# Fitting a nanobody to the strands of an SRPBCC protein

A site made mostly of β-strands, with valines scattered among charged and polar residues, poses an awkward chemical problem: a binder has to cover the greasy surface without stranding the polar groups beside it. The target here, an SRPBCC family protein from Bacteroidota, offered such a site.

Target sequence: MEIESRVGQVMASQKYVFQLLSDFNNIAKFIPNEQVSDFVSDADSCSFTINNIGKFGMRIIEREPSKLLKIANDYQVPFSFNMWIQLKDVDTKDTRVKITLRAELNPLLKVVAQKPLTSFVEALVTKMETIRE

Starting nanobody: QVKLEESGGGLVQAGGSLRLSCAASGSTSSIAFLGWFRQAPGKEREFVADINWRSRITYYADSVKGRFTIYRDNYKNTVYLQMNSLKPEDTAVYYCNALTSTNLTDYWGQGTQVTVSS

In silico complex, binder last:
């Protein structure tokens, strides 16, 4: 299953946005409270519970400076996933962002998880659009 | 791949108006934003305006806000830039730009010259 966000617009420089998102301690304030609970983090990793789905851990596994963050499972979960955050500068304080989530789900989890995960990814982009330098 | 065809550039006196158009063809379903950048001689290319293709929300550089209006055709993959109250500072080559959702890849038109005489 693959979920792609809309392309969002962030009124901050590409470098600032990348630095902010490269530390999961900064990401807590961008996590939508309605869909997620029990958030715990350090610079490279986090864990949390998605409502009606279960507990997950994530770790940044690739940092392409100012362009891309690649995120994977941090520990054993019911399914494997990867998340990509892509950045593109348009102007000095105008960065476009896209989130892609890829998950390997059994058929029962796929039915239950698609809407909550889509909402999670879209809510992340909406929260990122509030970033200001 | 996306192909962009621009038209509408030319010479105009300060205070005048001009309308640019850009038609997109090819893999247009991936277009997230369609709009305009400009480059004056000896300067870096700068953002002018674009429109979010799905939502139709528009974005403008501060230097053109209130004078330029970007809008899309309801039936075609075409965007227009209405440029009013033109100033000599608006003299530049105007490039149509498509930002696509596929790896946030840019596509560019060939550019159209806009010259504003004082």
């Amino acid at each position: 299953m693959e979920i792609e966000s809309r392309v969002g617009q962030v009124m901050a420089s590409q470098k600032y946005v990348f630095q902010l998102l490269s530390d999961f301690n900064n990401i807590a304030k961008f996590i939508p409270n309605e869909q997620v609970s029990d958030f715990v983090s350090d610079a490279d990793s986090c864990s949390f519970t998605i409502n009606n789905i279960g507990k997950f851990g994530m770790r940044i596994i690739e940092r392409e400076p100012s362009k891309l963050l690649k995120i994977a499972n941090d520990y054993q979960v019911p399914f494997s996933f990867n998340m990509w955050i892509q950045l593109k500068d348009v102007d000095t304080k105008d960065t476009r962002v896209k989130i892609t989530l890829r998950a390997e789900l059994n058929p029962l989890l796929k039915v239950v998880a698609q809407k909550p995960l889509t909402s999670f990814v879209e809510a992340l982009v909406t929260k990122m659009e509030t970033i200001r330098e | 791949q996306v192909k962009l065809e621009e038209s509408g550039g030319g010479l105009v006196q300060a205070g005048g108006s001009l309308r640019l158009s850009c038609a997109a063809s090819g893999s247009t379903s991936s277009i997230a934003f369609l709009g305009w950048f400009r480059q004056a001689p000896g300067k870096e290319r700068e953002f002018v305006a674009d429109i979010n293709w799905r939502s139709r929300i528009t974005y403008y550089a501060d230097s053109v806000k209130g004078r330029f209006t970007i809008y899309r055709d309801n039936y075609k993959n075409t965007v227009y830039l209405q440029m009013n109250s033109l100033k000599p500072e608006d003299t530049a080559v105007y490039y149509c730009n498509a930002l696509t959702s596929t790896n946030l890849t840019d596509y560019w038109g060939q550019g159209t010259q806009v010259t504003v005489s004082s």

All structures and shifts in binding came from computation, not experiment. Numbering runs sequentially along each chain, rather than by an antibody scheme. Each round edited the parent sequence, meaning the best nanobody so far.

## Round 1: p.Leu104Phe

Leu104, in the nanobody's CDR3 loop, lay against target Val7, Gln86, Leu87, Lys88 and Lys98. With phenylalanine there, predicted affinity rose, and the edit was kept.

Phe104 retained those neighbours, reached target Arg96 and Val97, and formed a backbone hydrogen bond to Lys88, although binder Asn103 lost its bond to target Gln86. The broader ring probably covered the strands more fully, including the hydrocarbon stems of their charged residues.

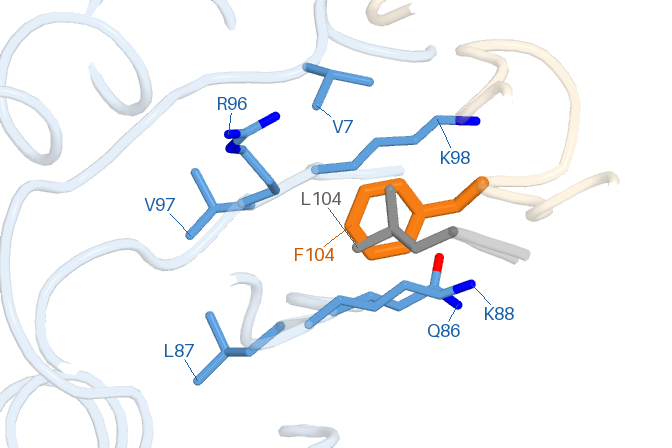
The p.Leu104Phe edit, old side chain gray and new orange, with target Val7, Gln86 to Lys88 and Arg96 to Lys98 in blue. These views use one predicted model apiece and draw its polar contacts as dashes; the text follows the consensus of the predictions, so the two can differ.

## Round 2: p.Asp50Met + p.Phe104Met

Asp50 in CDR2 formed a salt bridge with target Arg96, while binder Phe104 covered the strands. When both became methionine, predicted affinity fell sharply.

The nanobody moved elsewhere: Met50 met target Leu108, Val111 and Val112, while Met104 touched target Ile53 and Phe79 and made a backbone hydrogen bond to Asn106. Losing charge and ring together probably undermined the original placement.

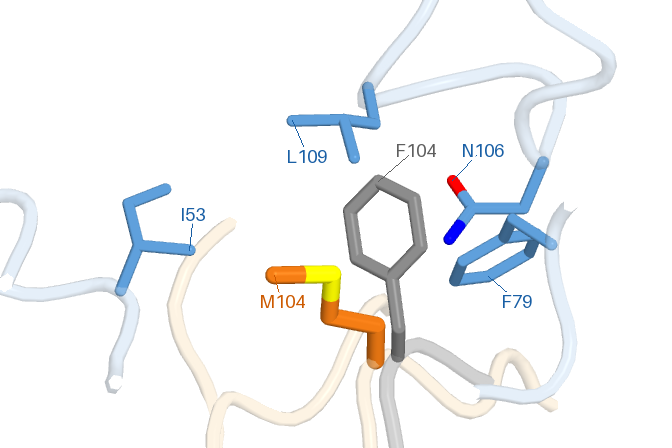
The p.Phe104Met edit near target Ile53, Phe79, Asn106 and Leu109, with the old binder overlaid on the new pose.

## Round 3: p.Thr100Phe

Thr100 in CDR3 only grazed target Val7. Predicted affinity fell when it became phenylalanine.

The ring made no closer contact, and binder Phe104 lost its backbone hydrogen bond to target Lys88. Extra bulk may have disturbed the loop, but the contacts offered no firm explanation.

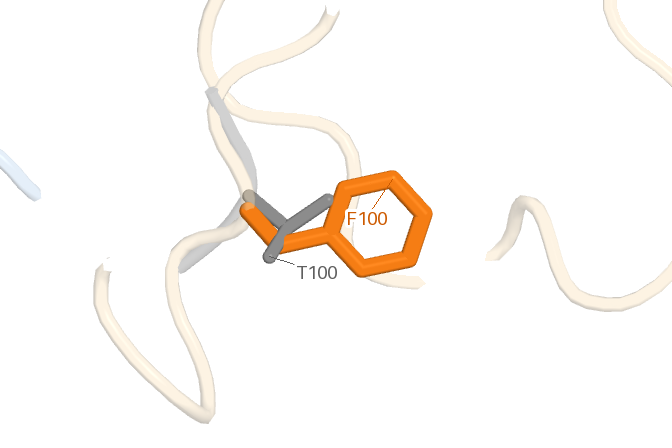
The p.Thr100Phe edit, with no target residue near enough to draw.

## Round 4: p.Thr102Pro

Proline replaced Thr102, a CDR3 residue that brushed target Glu4 and Lys98. A large fall in predicted affinity followed.

No reliable binding arrangement emerged. Proline restricts the backbone and removes its amide hydrogen, so it may have distorted the loop even from this peripheral position.

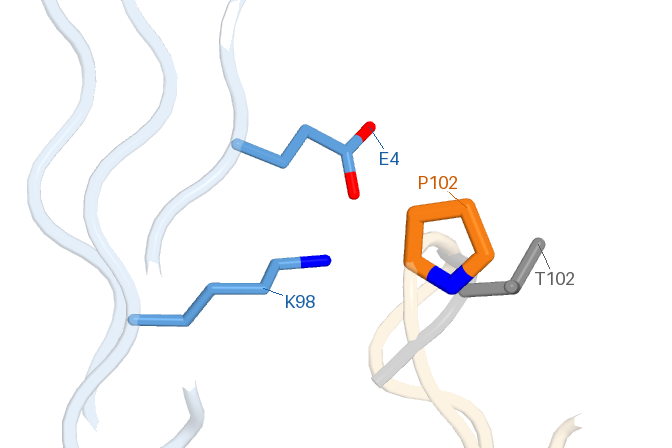
The p.Thr102Pro edit beside target Glu4 and Lys98.

## Round 5: p.Phe104Glu

The binder's Phe104 ring, set among target Val7, Lys88, Arg96 and their neighbours, gave way to glutamate. Predicted affinity fell steeply.

The variant could not be placed with confidence. Despite the positive charges nearby, this patch seemed to need nonpolar coverage, which a carboxylate cannot supply.

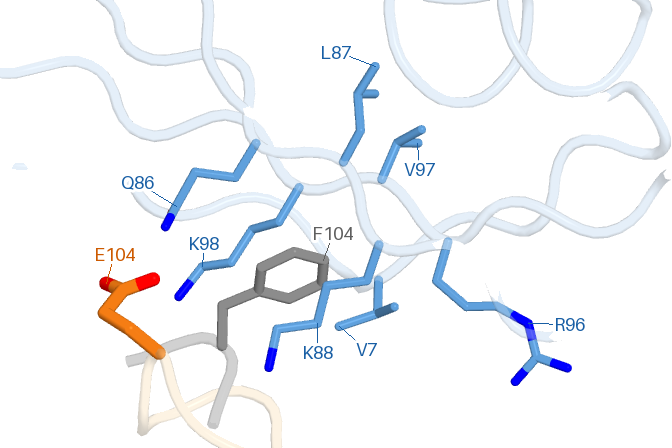
The p.Phe104Glu variant overlaid on the earlier pose, near target Val7, Lys88, Arg96 and Lys98.

## Round 6: p.Phe33Asn

Phe33 in CDR1 rested on target Val7 and Arg96. With asparagine in its place, predicted affinity fell far below that of the parent sequence.

The modelled complex became uncertain. A small amide probably could not replace a flat ring lying against valine and arginine.

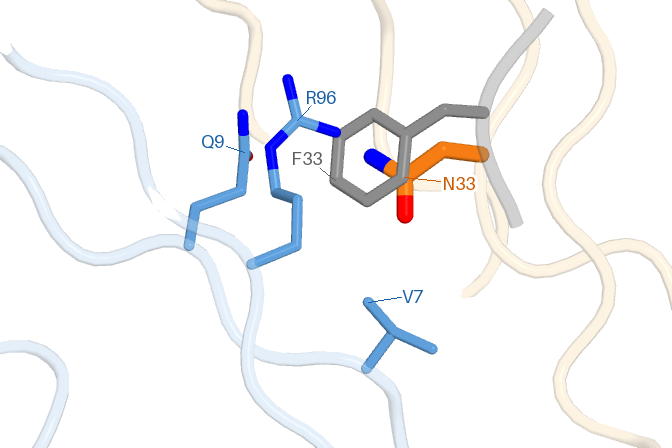
The p.Phe33Asn edit with target Val7, Gln9 and Arg96.

## Round 7: p.Ser101Gln

Ser101 in CDR3 made a backbone hydrogen bond to target Lys98. On changing it to glutamine, predicted affinity rose, and Gln101 joined Phe104 in the parent sequence.

Gln101 kept that bond, hydrogen-bonded to the backbone of target Glu4 and Ser5, and leaned against Ser5 and Arg6. Binder Asn103 also gained a backbone hydrogen bond to target Glu4. The longer polar side chain apparently reached partners that serine could not.

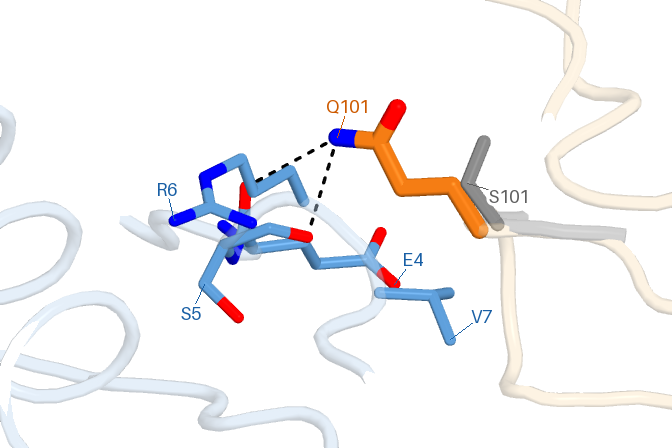
The p.Ser101Gln edit alongside target Glu4, Ser5, Arg6 and Val7.

## Round 8: p.Leu99Val + p.Phe104Met

In CDR3, Leu99 touched target Lys88 and Arg96, both also neighbours of binder Phe104. With valine and methionine in their respective places, predicted affinity fell heavily.

No dependable pose was found. Shortening one side chain and removing the other's ring probably thinned the nonpolar contact, though neither edit could be blamed alone.

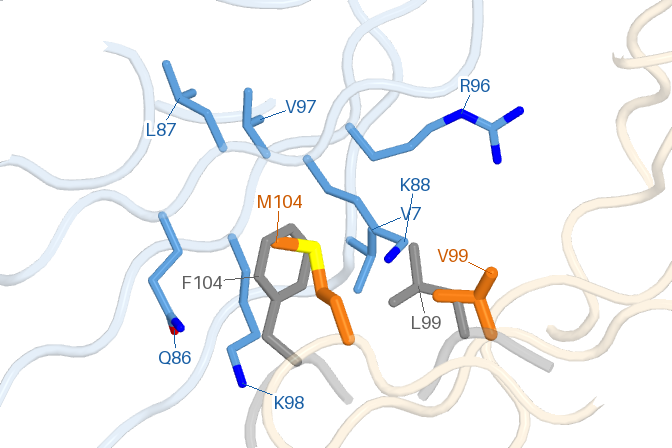
The p.Leu99Val + p.Phe104Met edits near target Val7, Lys88, Arg96 and Lys98.

## Round 9: p.Leu99Thr + p.Thr102Asp

Binder Leu99, against target Lys88 and Arg96, became threonine, while binder Thr102, skimming target Glu4 and Lys98, became aspartate. Predicted affinity fell a long way.

Thr99 kept only target Lys88, and Asp102 made a backbone hydrogen bond to target Gln86. Other contacts shifted, with binder Ala32 leaving target Val7 and binder Tyr59 losing its bond to target Gln9. The new contacts apparently failed to repay those lost.

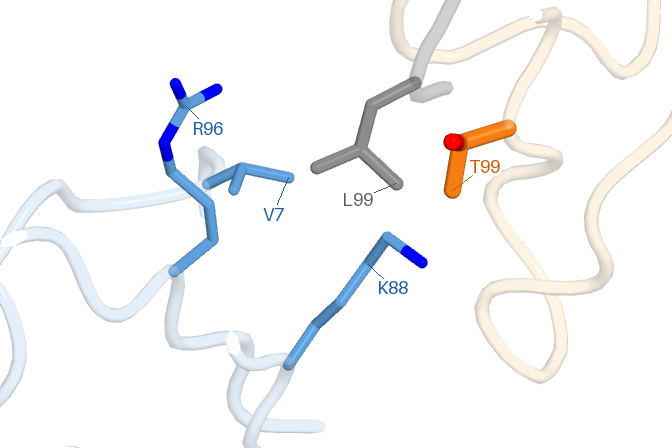
The p.Leu99Thr edit with target Val7, Lys88 and Arg96.

## Round 10: p.Asn103Glu + p.Asp106Asn

In CDR3, Asn103 had a backbone hydrogen bond to target Glu4, and Asp106 a salt bridge to target Lys88. Making them glutamate and asparagine, respectively, brought a steep fall in predicted affinity.

The binding geometry was left unresolved. Repulsion between the new glutamate and target Glu4 was plausible, but could not be separated from the effect of neutralising Asp106.

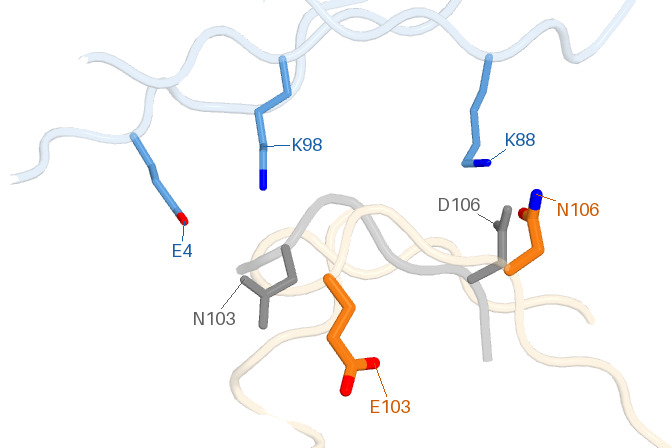
The p.Asn103Glu + p.Asp106Asn edits with target Glu4, Lys88 and Lys98.

## Round 11: p.Arg54Glu + p.Tyr59Asn

In CDR2, Arg54 sat near the likewise positive target Arg6, while Tyr59 lay against target Gln9 and hydrogen-bonded to it. With glutamate and asparagine substituted, predicted affinity rose greatly. Both edits entered the parent sequence.

Glu54 found no lasting partner, and Asn59 preserved the hydrogen bond. Binder Phe33 gained contact with target Gln9, while binder Gln101 left target Arg6. Relief of charge repulsion may have helped, as may extra room around Gln9, but neither edit was tested alone.

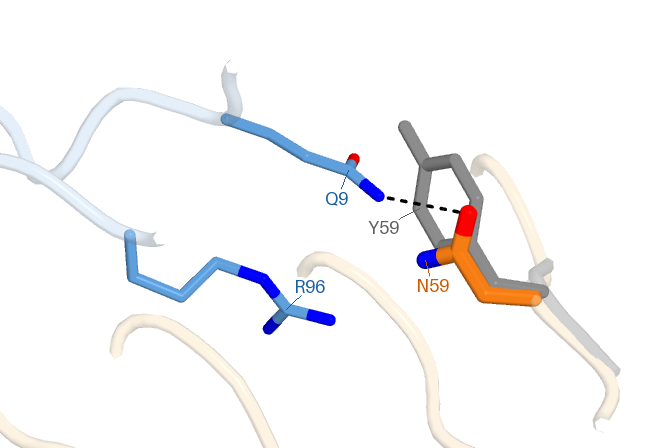
The p.Tyr59Asn edit beside target Gln9 and Arg96.

## Round 12: p.Phe104Leu

Binder Phe104, still touching target Val7, Gln86 to Lys88 and Arg96 to Lys98, reverted to leucine. Predicted affinity fell.

Leucine kept the backbone hydrogen bond to target Lys88 but no longer nestled against Lys88, Arg96 or Val97. Binder Gln101 also lost its bond to target Glu4. This suggested that phenylalanine's advantage lay in the surface it covered.

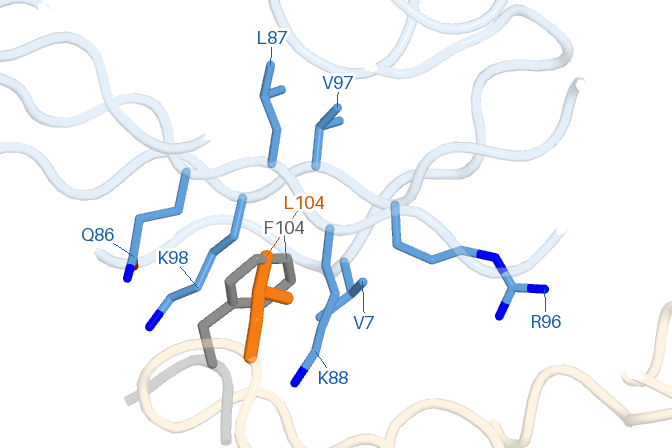
The p.Phe104Leu edit among target Val7, Gln86 to Lys88 and Arg96 to Lys98.

## Round 13: p.Gln101Glu + p.Asp106Arg

Binder Gln101 bonded to the backbone of target Glu4 and Ser5, and binder Asp106 paired with target Lys88. Predicted affinity fell sharply when they became glutamate and arginine.

No trustworthy complex emerged. Glutamate lacks glutamine's side-chain hydrogen bond donor, and both edits may have brought like charges together, at target Glu4 and Lys88 respectively.

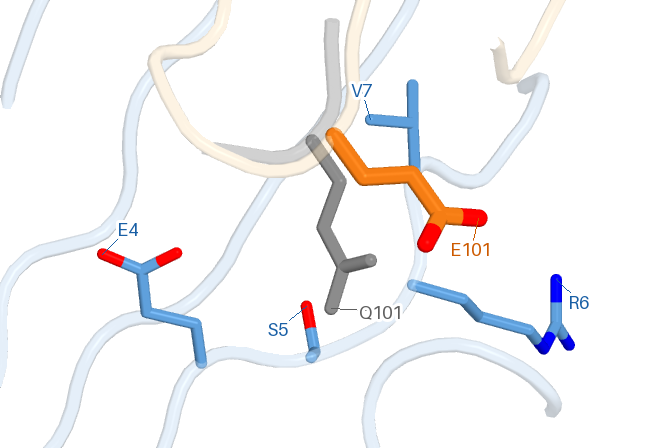
The p.Gln101Glu edit beside target Glu4 to Val7.

## Round 14: p.Phe33His + p.Phe104Pro

Histidine replaced binder Phe33, which touched target Val7, Gln9 and Arg96, and proline replaced binder Phe104 on the strands around target Lys88. The fall in predicted affinity was large.

The nanobody's position became doubtful. One ring had turned more polar and the other was gone, probably eroding the nonpolar contact, and proline may also have bent CDR3.

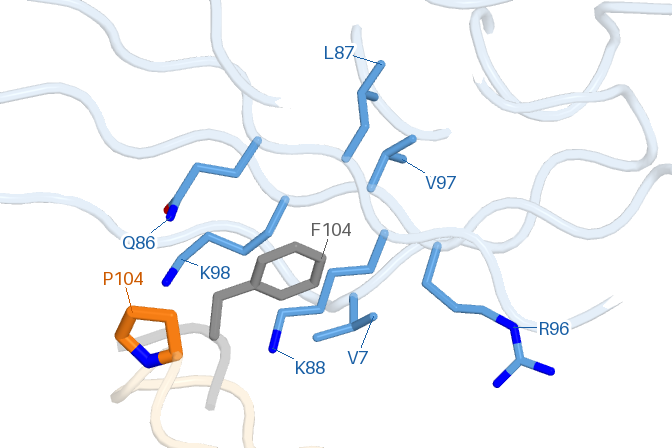
The p.Phe104Pro edit overlaid on the earlier pose, near target Val7, Lys88, Arg96 and Lys98.

## Round 15: p.Gln101Leu + p.Thr102Ser

Binder Gln101 held the backbone of target Glu4 and Ser5, while binder Thr102 scarcely met Glu4. With leucine and serine there, predicted affinity fell by a wide margin.

Leu101 settled against target Arg6 and Val7 and kept the backbone bond to Lys98, which binder Ser102 just brushed. Binder Phe33 lost target Gln9. Leucine's inability to form side-chain hydrogen bonds was a likely cause, though serine may have contributed.

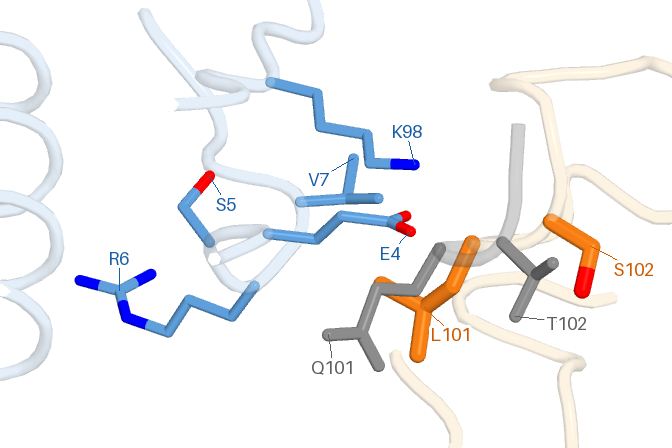
The p.Gln101Leu + p.Thr102Ser edits with target Glu4 to Val7 and Lys98.

## Round 16: p.Asp106His

Binder Asp106, the salt-bridge partner of target Lys88, became histidine. Predicted affinity held roughly steady, and the parent sequence kept aspartate.

His106 made only glancing contact with target Lys88 and Val90. Binder Phe104 lost its backbone bond to Lys88, but binder Thr102 gained one to target Lys98, and binder Gln101 reached target Val7. Either these gains compensated or the salt bridge contributed little.

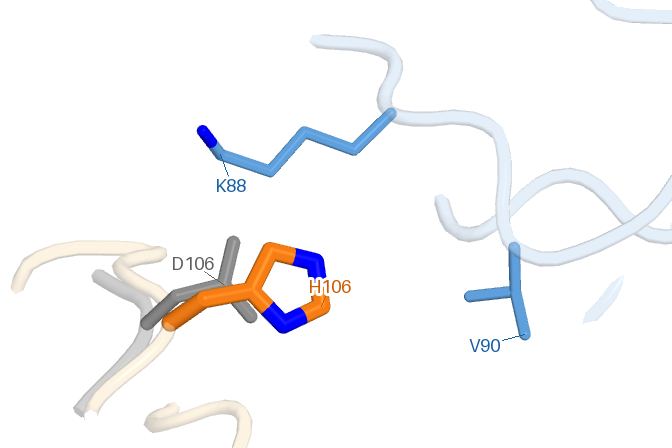
The p.Asp106His edit beside target Lys88 and Val90.

## Round 17: p.Ala32Met + p.Gln101His

Ala32 in CDR1 sat against target Val7, and binder Gln101 bonded to the backbone of target Glu4 and Ser5. Methionine and histidine took their places, and predicted affinity fell steeply.

No convincing pose remained. Methionine may have crowded Val7, or histidine's rigid ring may have missed the bonds glutamine made.

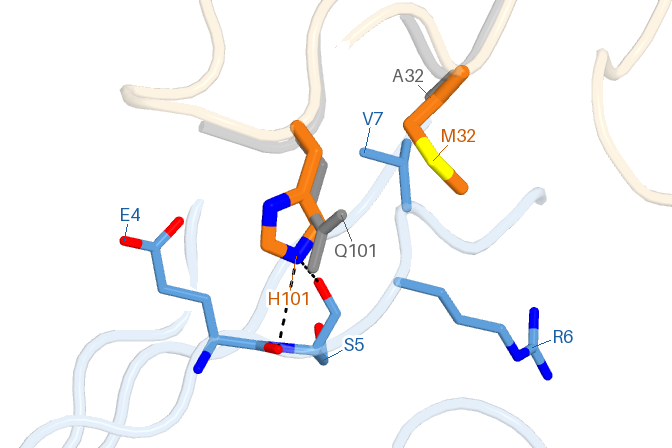
The p.Ala32Met + p.Gln101His edits with target Glu4 to Val7.

## Round 18: p.Phe33Ser

Serine replaced the binder's Phe33, which spanned target Val7, Gln9 and Arg96. Predicted affinity fell drastically.

The complex could not be modelled reliably. As with asparagine, a small polar residue probably left bare the surface that the ring had covered.

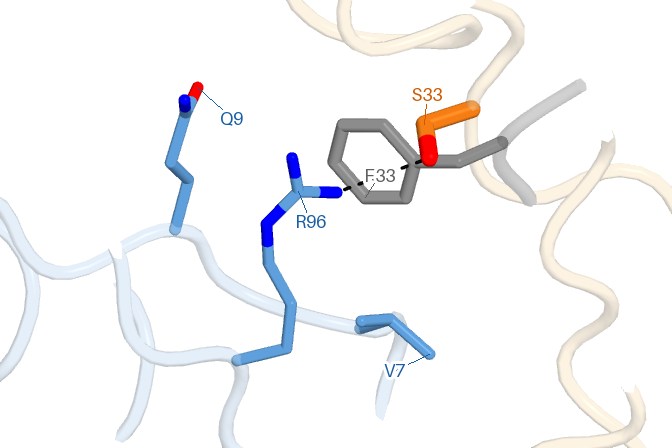
The p.Phe33Ser edit with target Val7, Gln9 and Arg96.

## What this target wants from a binder

The best design carried p.Arg54Glu + p.Tyr59Asn + p.Ser101Gln + p.Phe104 in place of the starting Leu104, with a confidently modelled interface and predicted affinity far above the starting nanobody's.

Final sequence: QVKLEESGGGLVQAGGSLRLSCAASGSTSSIAFLGWFRQAPGKEREFVADINWESRITNYADSVKGRFTIYRDNYKNTVYLQMNSLKPEDTAVYYCNALTQTNFTDYWGQGTQVTVSS

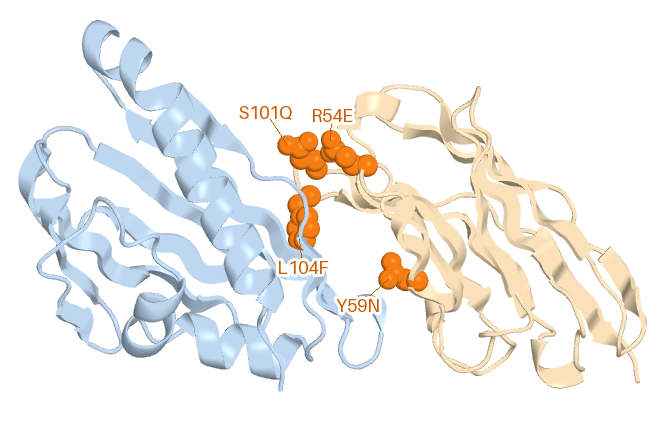
The whole final complex, target pale blue and binder pale orange, with side chains that differ from the start as orange spheres.

The predictions favored aromatic rings at binder positions 33 and 104, both against target Val7 and Arg96, and glutamine at 101, whose neutral amide reached the backbone of target Glu4 and Ser5. They also favored binder Glu54 and Asn59 as a pair, which removed a positive charge near target Arg6 while keeping a hydrogen bond to Gln9.

Around these, binder Ala32 met target Val7, binder Asp50 and Leu99 engaged target Arg96, and the nanobody's framework Phe47 covered target Val90 and Asp91, though none was edited alone. The salt bridge from binder Asp106 appeared replaceable, at least with histidine there.

The predictions argued against small polar residues at binder position 33, glutamate at 104, a bulky ring at 100 and proline at 102. For all its charged residues, the modelled site favored broad nonpolar rings on its strands, with well-placed hydrogen bonds alongside.